# Designing a minibinder for Shewanella Gp37

Target Gp37: MIQAILDRLALVDGTTVREGFYVQSIAKEERFIFLQPYTDGFDAKNGIDKYKDELALQVVAGVKLTKNSTPTADLINLVRAIRCAFYKDERFTEKPSWLPSVISFKESEPCKYIMPEAHESHGLAVLTLSLVTTVKFGDSL

Starting binder: GRRRLSREERRAIRERVRRLAAGSPNVPVRVELDDPDSDRVRVTAASGRSVEMPLADLPAFVSQHVRINAGSRVPQTFTITAI

Structure prediction before any mutation:
């Protein structure tokens, strides 16, 4: 599940993809993506040996900005490339073929854009992903 | 090489982190600082996932994650411990 998302994010050209929290000192590339954990909603309504899980993840994407950059357009285009990567060869659906085990996959909040402050080299975009699955007690990722 | 921080510099960093995370109950990031007196820290999210970093990087990490989580429905909580 997580690796499948990382594999789709890797389709974004010219981007380094990492799993874990964004740390500025690590991310020096022109374009980067971090897949961060966010929340994990437990819903034990599934009876004997399974529960419904809502996992939320954050895609923190960055673009290095220079004096001649177009930061608003560059960040919007990076987000569009990420969405294209998720739905390449797919209809827009909450059950893409590359995630066969999910009940639902979607962006659950509006994408946010964060311009750099002084001494920051990258603008950021944040997409919040929701993954709803059924998990058998005792199963690992 | 890496320059070792003085005791006063470490204290100033901890105070800056506390100010960056301080606020009303609606602050999008909460920081539970274990008052580390160390050049390195472990930052652990509520999920149990963690990342290690130099103490000197902690203010930028907190400032950026406050902005990453701005307007989010659930605040992100980080526990910070010395290594």
């Amino acid at each position: 599940m997580i690796q499948a998302i990382l594999d789709r994010l890797a389709l974004v050209d010219g981007t380094t993809v990492r799993e874990g929290f964004y740390v500025q000192s690590i991310a020096k590339e022109e374009r980067f993506i971090f897949l961060q954990p966010y929340t994990d909603g437990f819903d034990a309504k599934n009876g004997i040996d399974k529960y419904k899980d809502e996992l939320a993840l954050q895609v923190v994407a960055g673009v290095k900005l220079t004096k001649n950059s177009t930061p608003t357009a560059d960040l919007i285009n990076l987000v569009r490339a990420i969405r294209c990567a998720f739905y390449k060869d797919e209809r827009f659906t909450e059950k893409p073929s590359w995630l066969p085990s999910v009940i639902s996959f979607k962006e659950s909040e509006p994408c946010k854009y964060i311009m750099p402050e002084a001494h920051e080299s990258h603008g950021l975009a944040v997409l919040t992903l929701s993954l709803v699955t059924t998990v058998k007690f005792g199963d690992s990722l | 090489g890496r320059r070792r921080l003085s005791r006063e510099e470490r204290r100033a960093i901890r105070e800056r982190v506390r100010r960056l995370a301080a606020g009303s109950p609606n602050v999008p990031v909460r920081v539970e600082l274990d008052d580390p007196d160390s050049d390195r820290v472990r930052v652990t999210a509520a999920s149990g996932r963690s990342v290690e970093m130099p103490l000197a990087d902690l203010p930028a990490f907190v400032s950026q994650h406050v902005r990453i989580n701005a307007g989010s429905r659930v605040p992100q909580t980080f526990t910070i411990t010395a290594i």

All structures and binding effects here are computational predictions, with no experimental measurements behind them.

## Design 1: V51→F, N69→D, R73→Q

Do these binder replacements cost affinity relative to the parent, the best design so far, here the starting binder?

Result: Yes, predicted affinity falls. F51 still packs against target F21, and D69 keeps the hydrogen bond to target Q58. In the loop, however, Q73 loses the salt bridge to target E109, and neighbouring S72 lets go of target K112. These losses may outweigh new packing by H65 and Q76 on target F21.

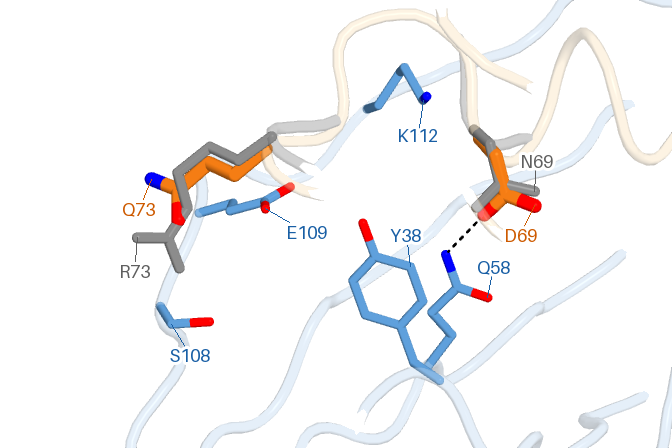
N69→D and R73→Q near target Q58, E109 and K112, with old side chains gray, new ones orange and target residues blue. In every panel, a dashed line is a polar contact in that particular model; some don't hold up in repeat predictions, and the text doesn't count them.

## Design 2: V51→F, Q64→E, R73→W

Would you keep this variant or drop it?

Result: Drop it; predicted binding suffers badly, and no reliable complex emerges. In the parent, Q64 on the second helix hydrogen-bonds to target Q24 and E120. Glutamate cannot normally donate a hydrogen bond and may repel E120, though the accompanying replacements could also be responsible.

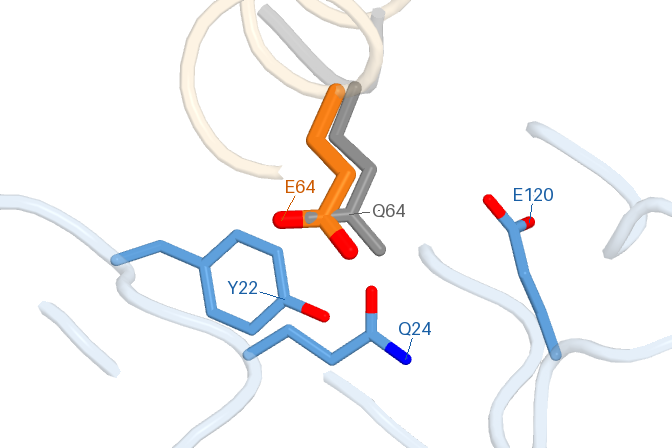
Q64→E beside target Y22, Q24 and E120.

## Design 3: R49→F, D57→E, R67→T, Q76→M

What consequence do these replacements have for binding?

Result: Modelled binding becomes much weaker, leaving the binder's position uncertain. The parent's R49, on the third strand, forms a salt bridge with target E19, while its helical R67 pairs with target E117 and E120. Neutral replacements cannot supply that charge pairing, a plausible source of the loss.

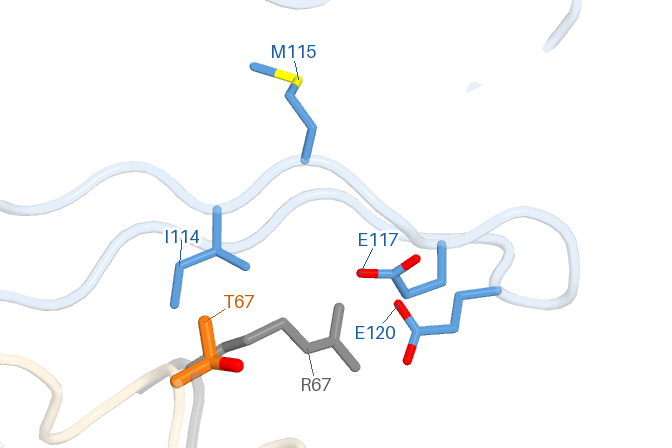
R67→T beside target I114, E117 and E120.

## Design 4: R67→N, I68→V, N69→Y, A70→Q

How is the thermodynamic favourability of binding affected?

Result: It is predicted to drop sharply, with no dependable binding arrangement. The parent's I68 nestles among target V60, I114, L124 and V126, and N69 hydrogen-bonds to target Q58. Valine may underfill that hydrophobic patch and tyrosine may crowd Q58, while R67's charge also disappears.

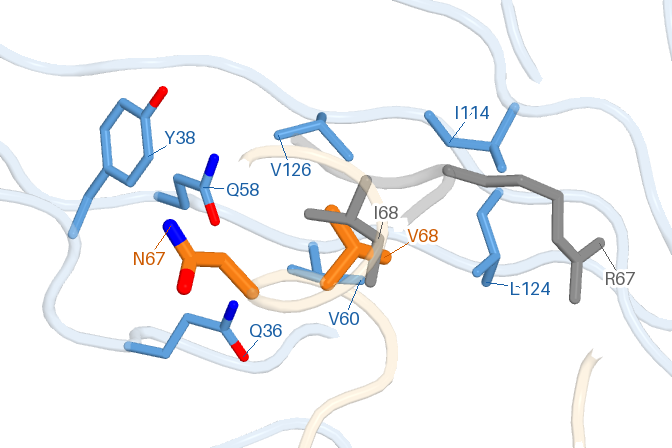
I68→V and R67→N near target V60, I114, L124 and V126.

## Design 5: S47→A, R49→Q, Q64→R, Q76→W

Does this variant lose affinity for the target?

Result: Yes, computed affinity falls steeply, and the binder cannot be placed reliably. Q49 lacks the charge that pairs with target E19. Arginine at 64 might seem suited to target E120, but could be too long for the space beside target Y22 and Q24.

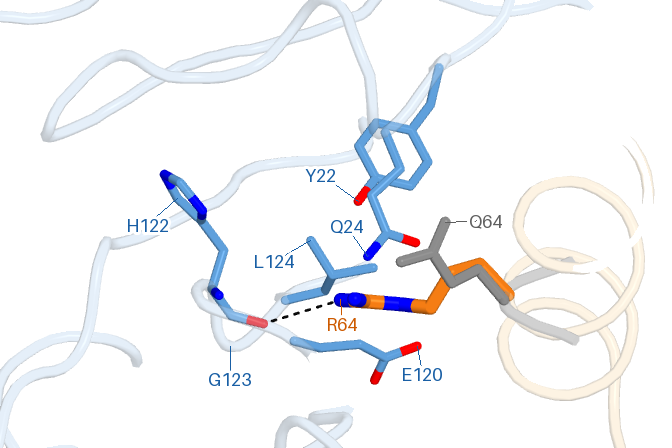
Q64→R near target Y22, Q24 and E120.

## Design 6: M53→K, N69→L, S72→A, R73→K

Is this variant one to keep or to drop?

Result: Drop it; predicted binding is far poorer and its geometry unresolved. Leucine and alanine side chains cannot make the hydrogen bonds from N69 to target Q58 and from S72 to target K112. K53 also puts a charge near hydrophobic target V23. Any of these could contribute.

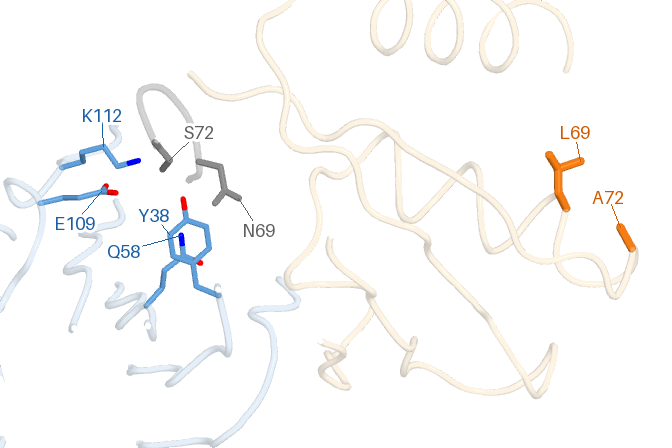
N69→L and S72→A, overlaid on the parent's pose, near target Q58 and K112.

## Design 7: A45→M, R67→P, N69→D

What do these replacements do to binding?

Result: Binding is expected to be much weaker, and no convincing complex forms. Proline removes R67's salt bridges to target E117 and E120 and probably distorts the binder's second helix. Methionine also adds bulk where the small A45 meets target F21.

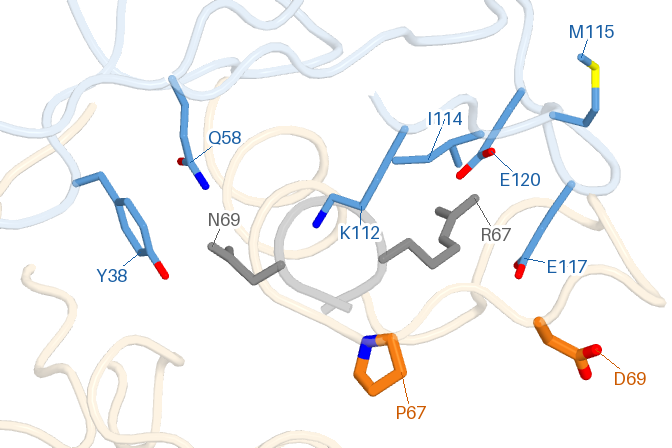
R67→P and N69→D, overlaid on the parent's pose, near target Q58, E117 and E120.

## Design 8: A45→S, A60→G, F61→W

Does binding become more or less thermodynamically favourable?

Result: Far less, by prediction, and the docking is uncertain. The parent's F61 rests against target F21 and V23. Tryptophan keeps an aromatic ring but may be too large, while glycine next door could loosen the helix that presents it.

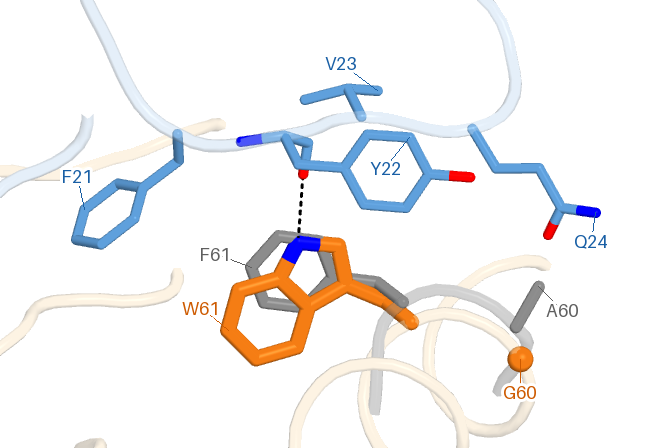
F61→W and A60→G near target F21, V23 and Q24.

## Design 9: A45→P, S50→D, A70→V

Is affinity for the target lost?

Result: Yes, modelled affinity declines. P45 still packs on target F21, and V70 retains the backbone hydrogen bond to target K112. D50 loses serine's faint contact with target F21, and R49 slips off target P37, though H65 and Q76 gain contacts. These small shifts do not clearly explain the decline.

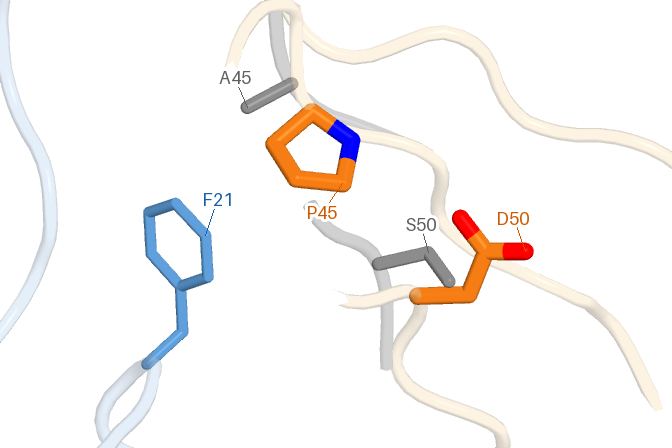
A45→P and S50→D beside target F21.

## Design 10: D57→A, F61→H, R73→A

Would you carry this variant forward?

Result: No; predicted binding suffers greatly, with no trustworthy placement. A57 cannot reproduce the hydrogen bond to target S25, and A73 cannot pair with target E109. Histidine at 61 is smaller and more polar than phenylalanine, probably a poorer partner for target F21 and V23.

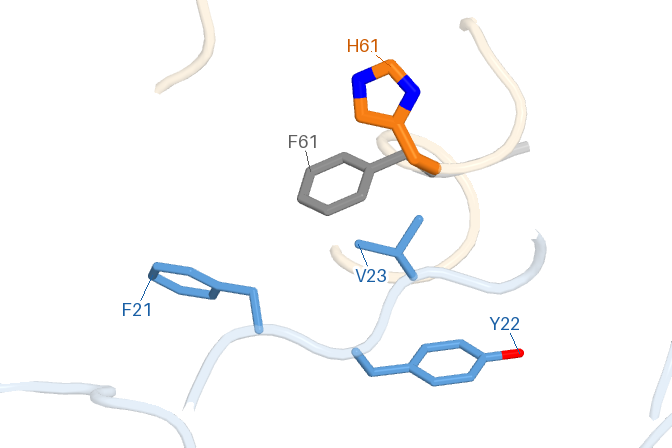
F61→H beside target F21, Y22 and V23.

## Design 11: A45→V, R67→D, R73→M, Q76→N

What is the consequence for binding?

Result: Computed binding weakens drastically, and no clear complex is found. Aspartate reverses the charge at 67, where arginine pairs with target E117 and E120. Repulsion is a likely contributor, although the other replacements prevent a firm assignment.

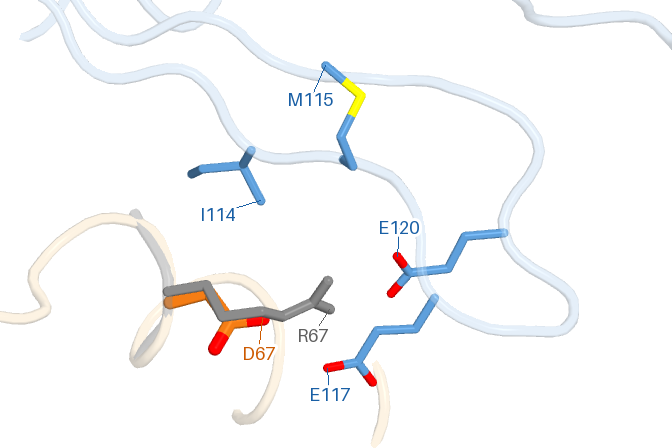
R67→D, overlaid on the parent's pose, near target E117 and E120.

## Design 12: F61→P, I68→V, F78→L

What happens to the favourability of binding?

Result: It goes far down in the prediction, with the binding mode in doubt. F61 and the fourth strand's F78 both pack on target F21 in the parent, and both lose their rings. Proline may also kink the helix, and valine offers less surface to target V60 and V126.

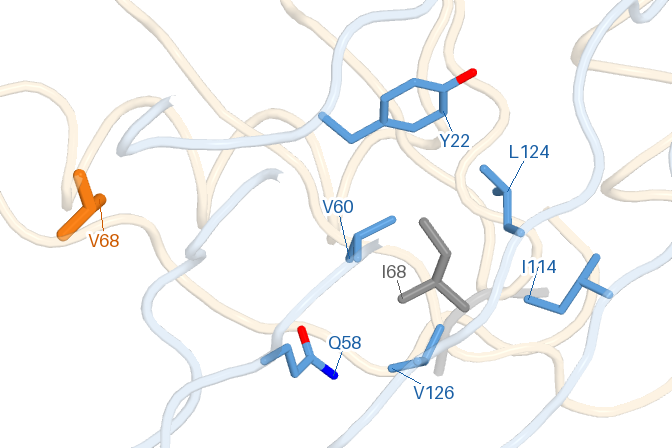
I68→V, overlaid on the parent's pose, near target V60, I114, L124 and V126.

## Design 13: F61→L, R67→D, A70→I

Does this combination lose affinity?

Result: Yes, a great deal is predicted to be lost, and the binder finds no secure position. D67 again risks repelling target E117 and E120. Leucine stays hydrophobic but lacks F61's flat face for target F21, and isoleucine might crowd the backbone contact with target K112.

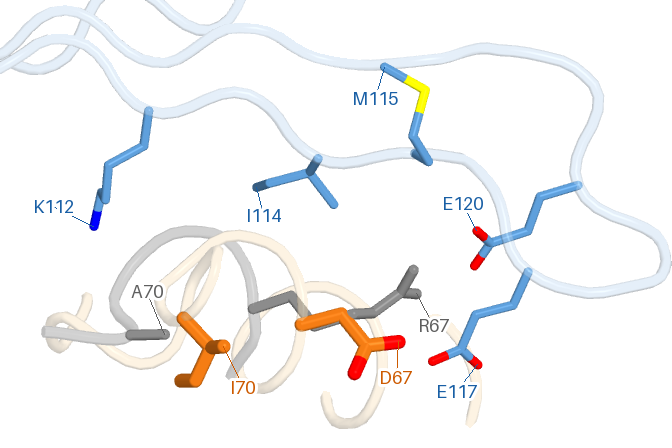
R67→D and A70→I, overlaid on the parent's pose, near target K112, E117 and E120.

## Design 14: S63→A, S72→T, R73→F

Should this variant be kept or dropped?

Result: Drop it; modelled binding suffers. T72 trades serine's hydrogen bond with target K112 for hydrogen bonding and packing with target Y38. F73 only grazes target E109, and A63 no longer brushes target E117. H65 moves its hydrogen bond from target Y22's backbone to target Q36. The new contacts apparently fail to repay the old.

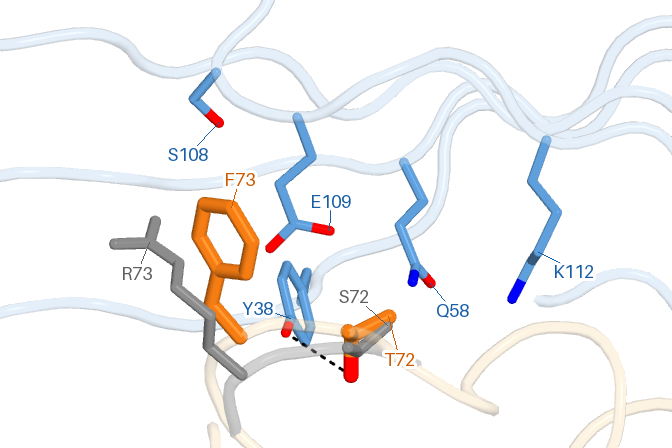
S72→T and R73→F near target Y38, E109 and K112.

## Design 15: A60→N, S63→K, S72→Y

How do these replacements alter binding?

Result: Predicted binding becomes far weaker, without a credible docked structure. The parent's A60 and S63 scarcely reach the target, so its contacts explain little there. Tyrosine may be too bulky where S72 hydrogen-bonds to target K112.

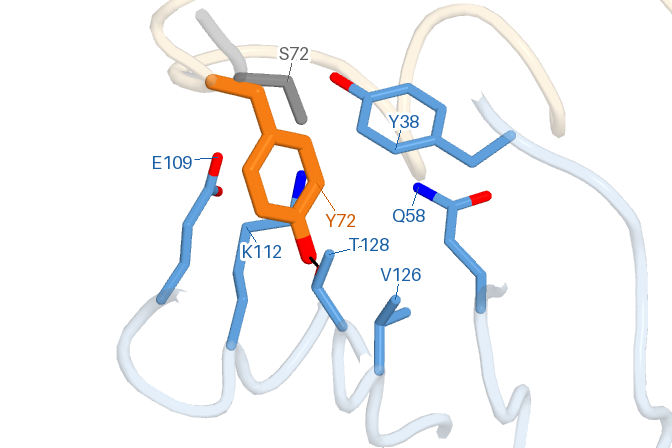
S72→Y near target Y38, K112 and T128.

## Design 16: A60→D, Q64→H, S72→Q, R73→P

How does the thermodynamic favourability of binding respond?

Result: It is predicted to go up, and this design becomes the parent. H64 preserves glutamine's contacts with target Y22, Q24 and E120 and adds packing on E120. Q72 leaves target K112 to pack on target Y38 and hydrogen-bond to target T128. R67's backbone gains a hydrogen bond to target K112, although I68 loses packing on target I114.

D60 only skims the target. P73 gives up the salt bridge to target E109, so that pairing is dispensable here, perhaps because proline stiffens the loop. No replacement can take sole credit.

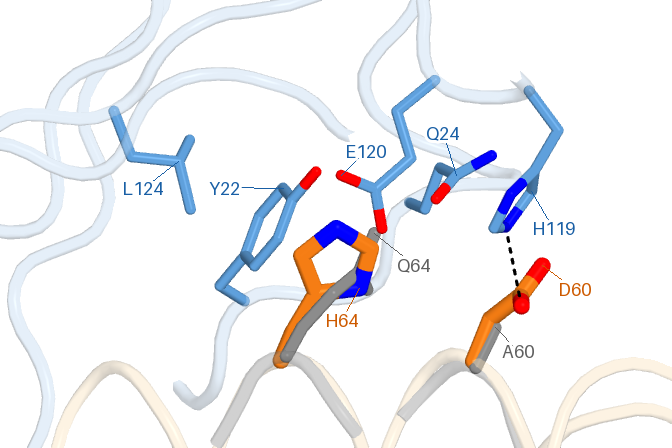
Q64→H and A60→D near target Y22, Q24, H119 and E120.

## Design 17: R67→Y, I68→V, Q72→N, F78→Q

Does this variant lose affinity relative to the new parent?

Result: Yes, computed affinity plunges, and the complex is poorly defined. Y67 lacks the charge for target E117 and E120, while Q78 removes a ring from target F21's surroundings. The shorter V68 and N72 may struggle to reach target V126 and T128, respectively.

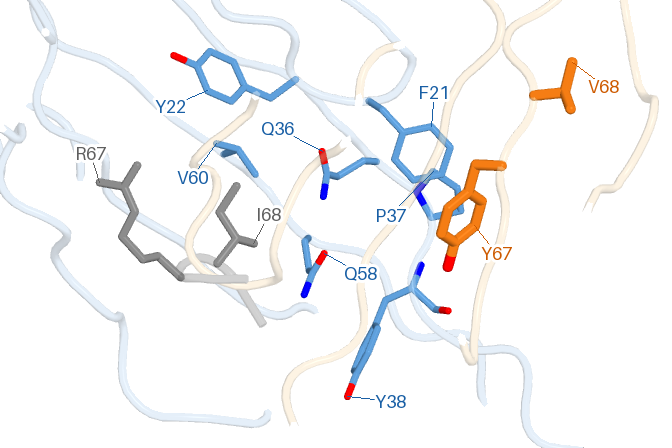
R67→Y and I68→V, overlaid on the parent's pose, near target Y22, Q58 and V60.

## Design 18: H65→Q, T77→S, A82→P

Would you keep these replacements or drop them?

Result: Keep them; predicted binding improves. Q65 hydrogen-bonds to target Q36, whereas histidine bonded to target Y22's backbone, and R49 gains packing on target F21 relative to the parent. The flexible amide may suit Q36 well. Positions 77 and 82 make no lasting target contact before or after, but indirect effects remain possible.

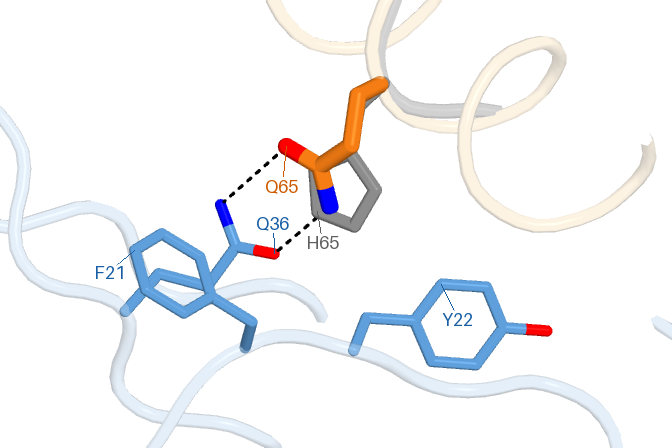
H65→Q beside target F21, Y22 and Q36.

## The final design

Design 18 is the best overall, with a confidently modelled interface and better predicted binding than the start. It carries A60→D, Q64→H, H65→Q, S72→Q, R73→P, T77→S and A82→P.

Final binder: GRRRLSREERRAIRERVRRLAAGSPNVPVRVELDDPDSDRVRVTAASGRSVEMPLADLPDFVSHQVRINAGQPVPQSFTITPI

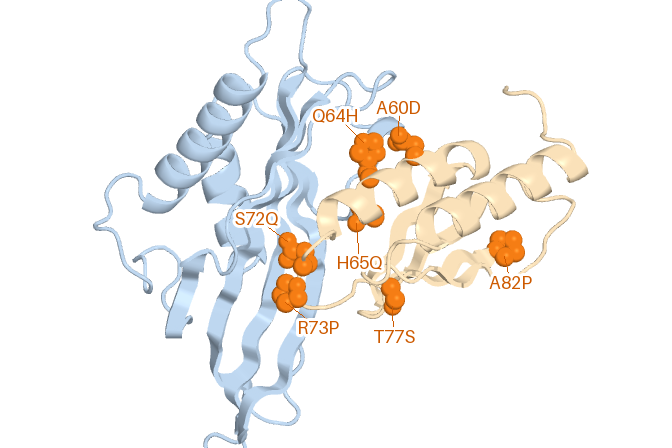
The final complex, with the target pale blue, the binder pale orange and side chains that differ from the start as orange spheres.

## What Gp37 wants from a binder

Because replacements always come in groups, these preferences are inferences. The predictions favour surrounding target F21 with hydrophobic binder residues: small A45, V51, and aromatic F61 and F78. They also favour isoleucine at binder position 68, against target V60 and V126, and arginines at 49 and 67, facing target E19 and the E117/E120 pair.

At the binder's polar positions, the favoured arrangement has D57 bonding to target S25, H64 to E120, Q65 to Q36, N69 to Q58 and Q72 to T128. The backbone of binder residues 67, 68 and 70 holds target K112, and that of V74 holds target Y38, so the shape of this helix end and loop probably matters. Binder position 73 can do without a positive charge.

The predictions argue against replacing binder R67 or F61, shortening I68, neutralising R49, placing glutamate or arginine at 64, or putting proline within the second helix. Every design containing such a change has much weaker modelled binding than its parent.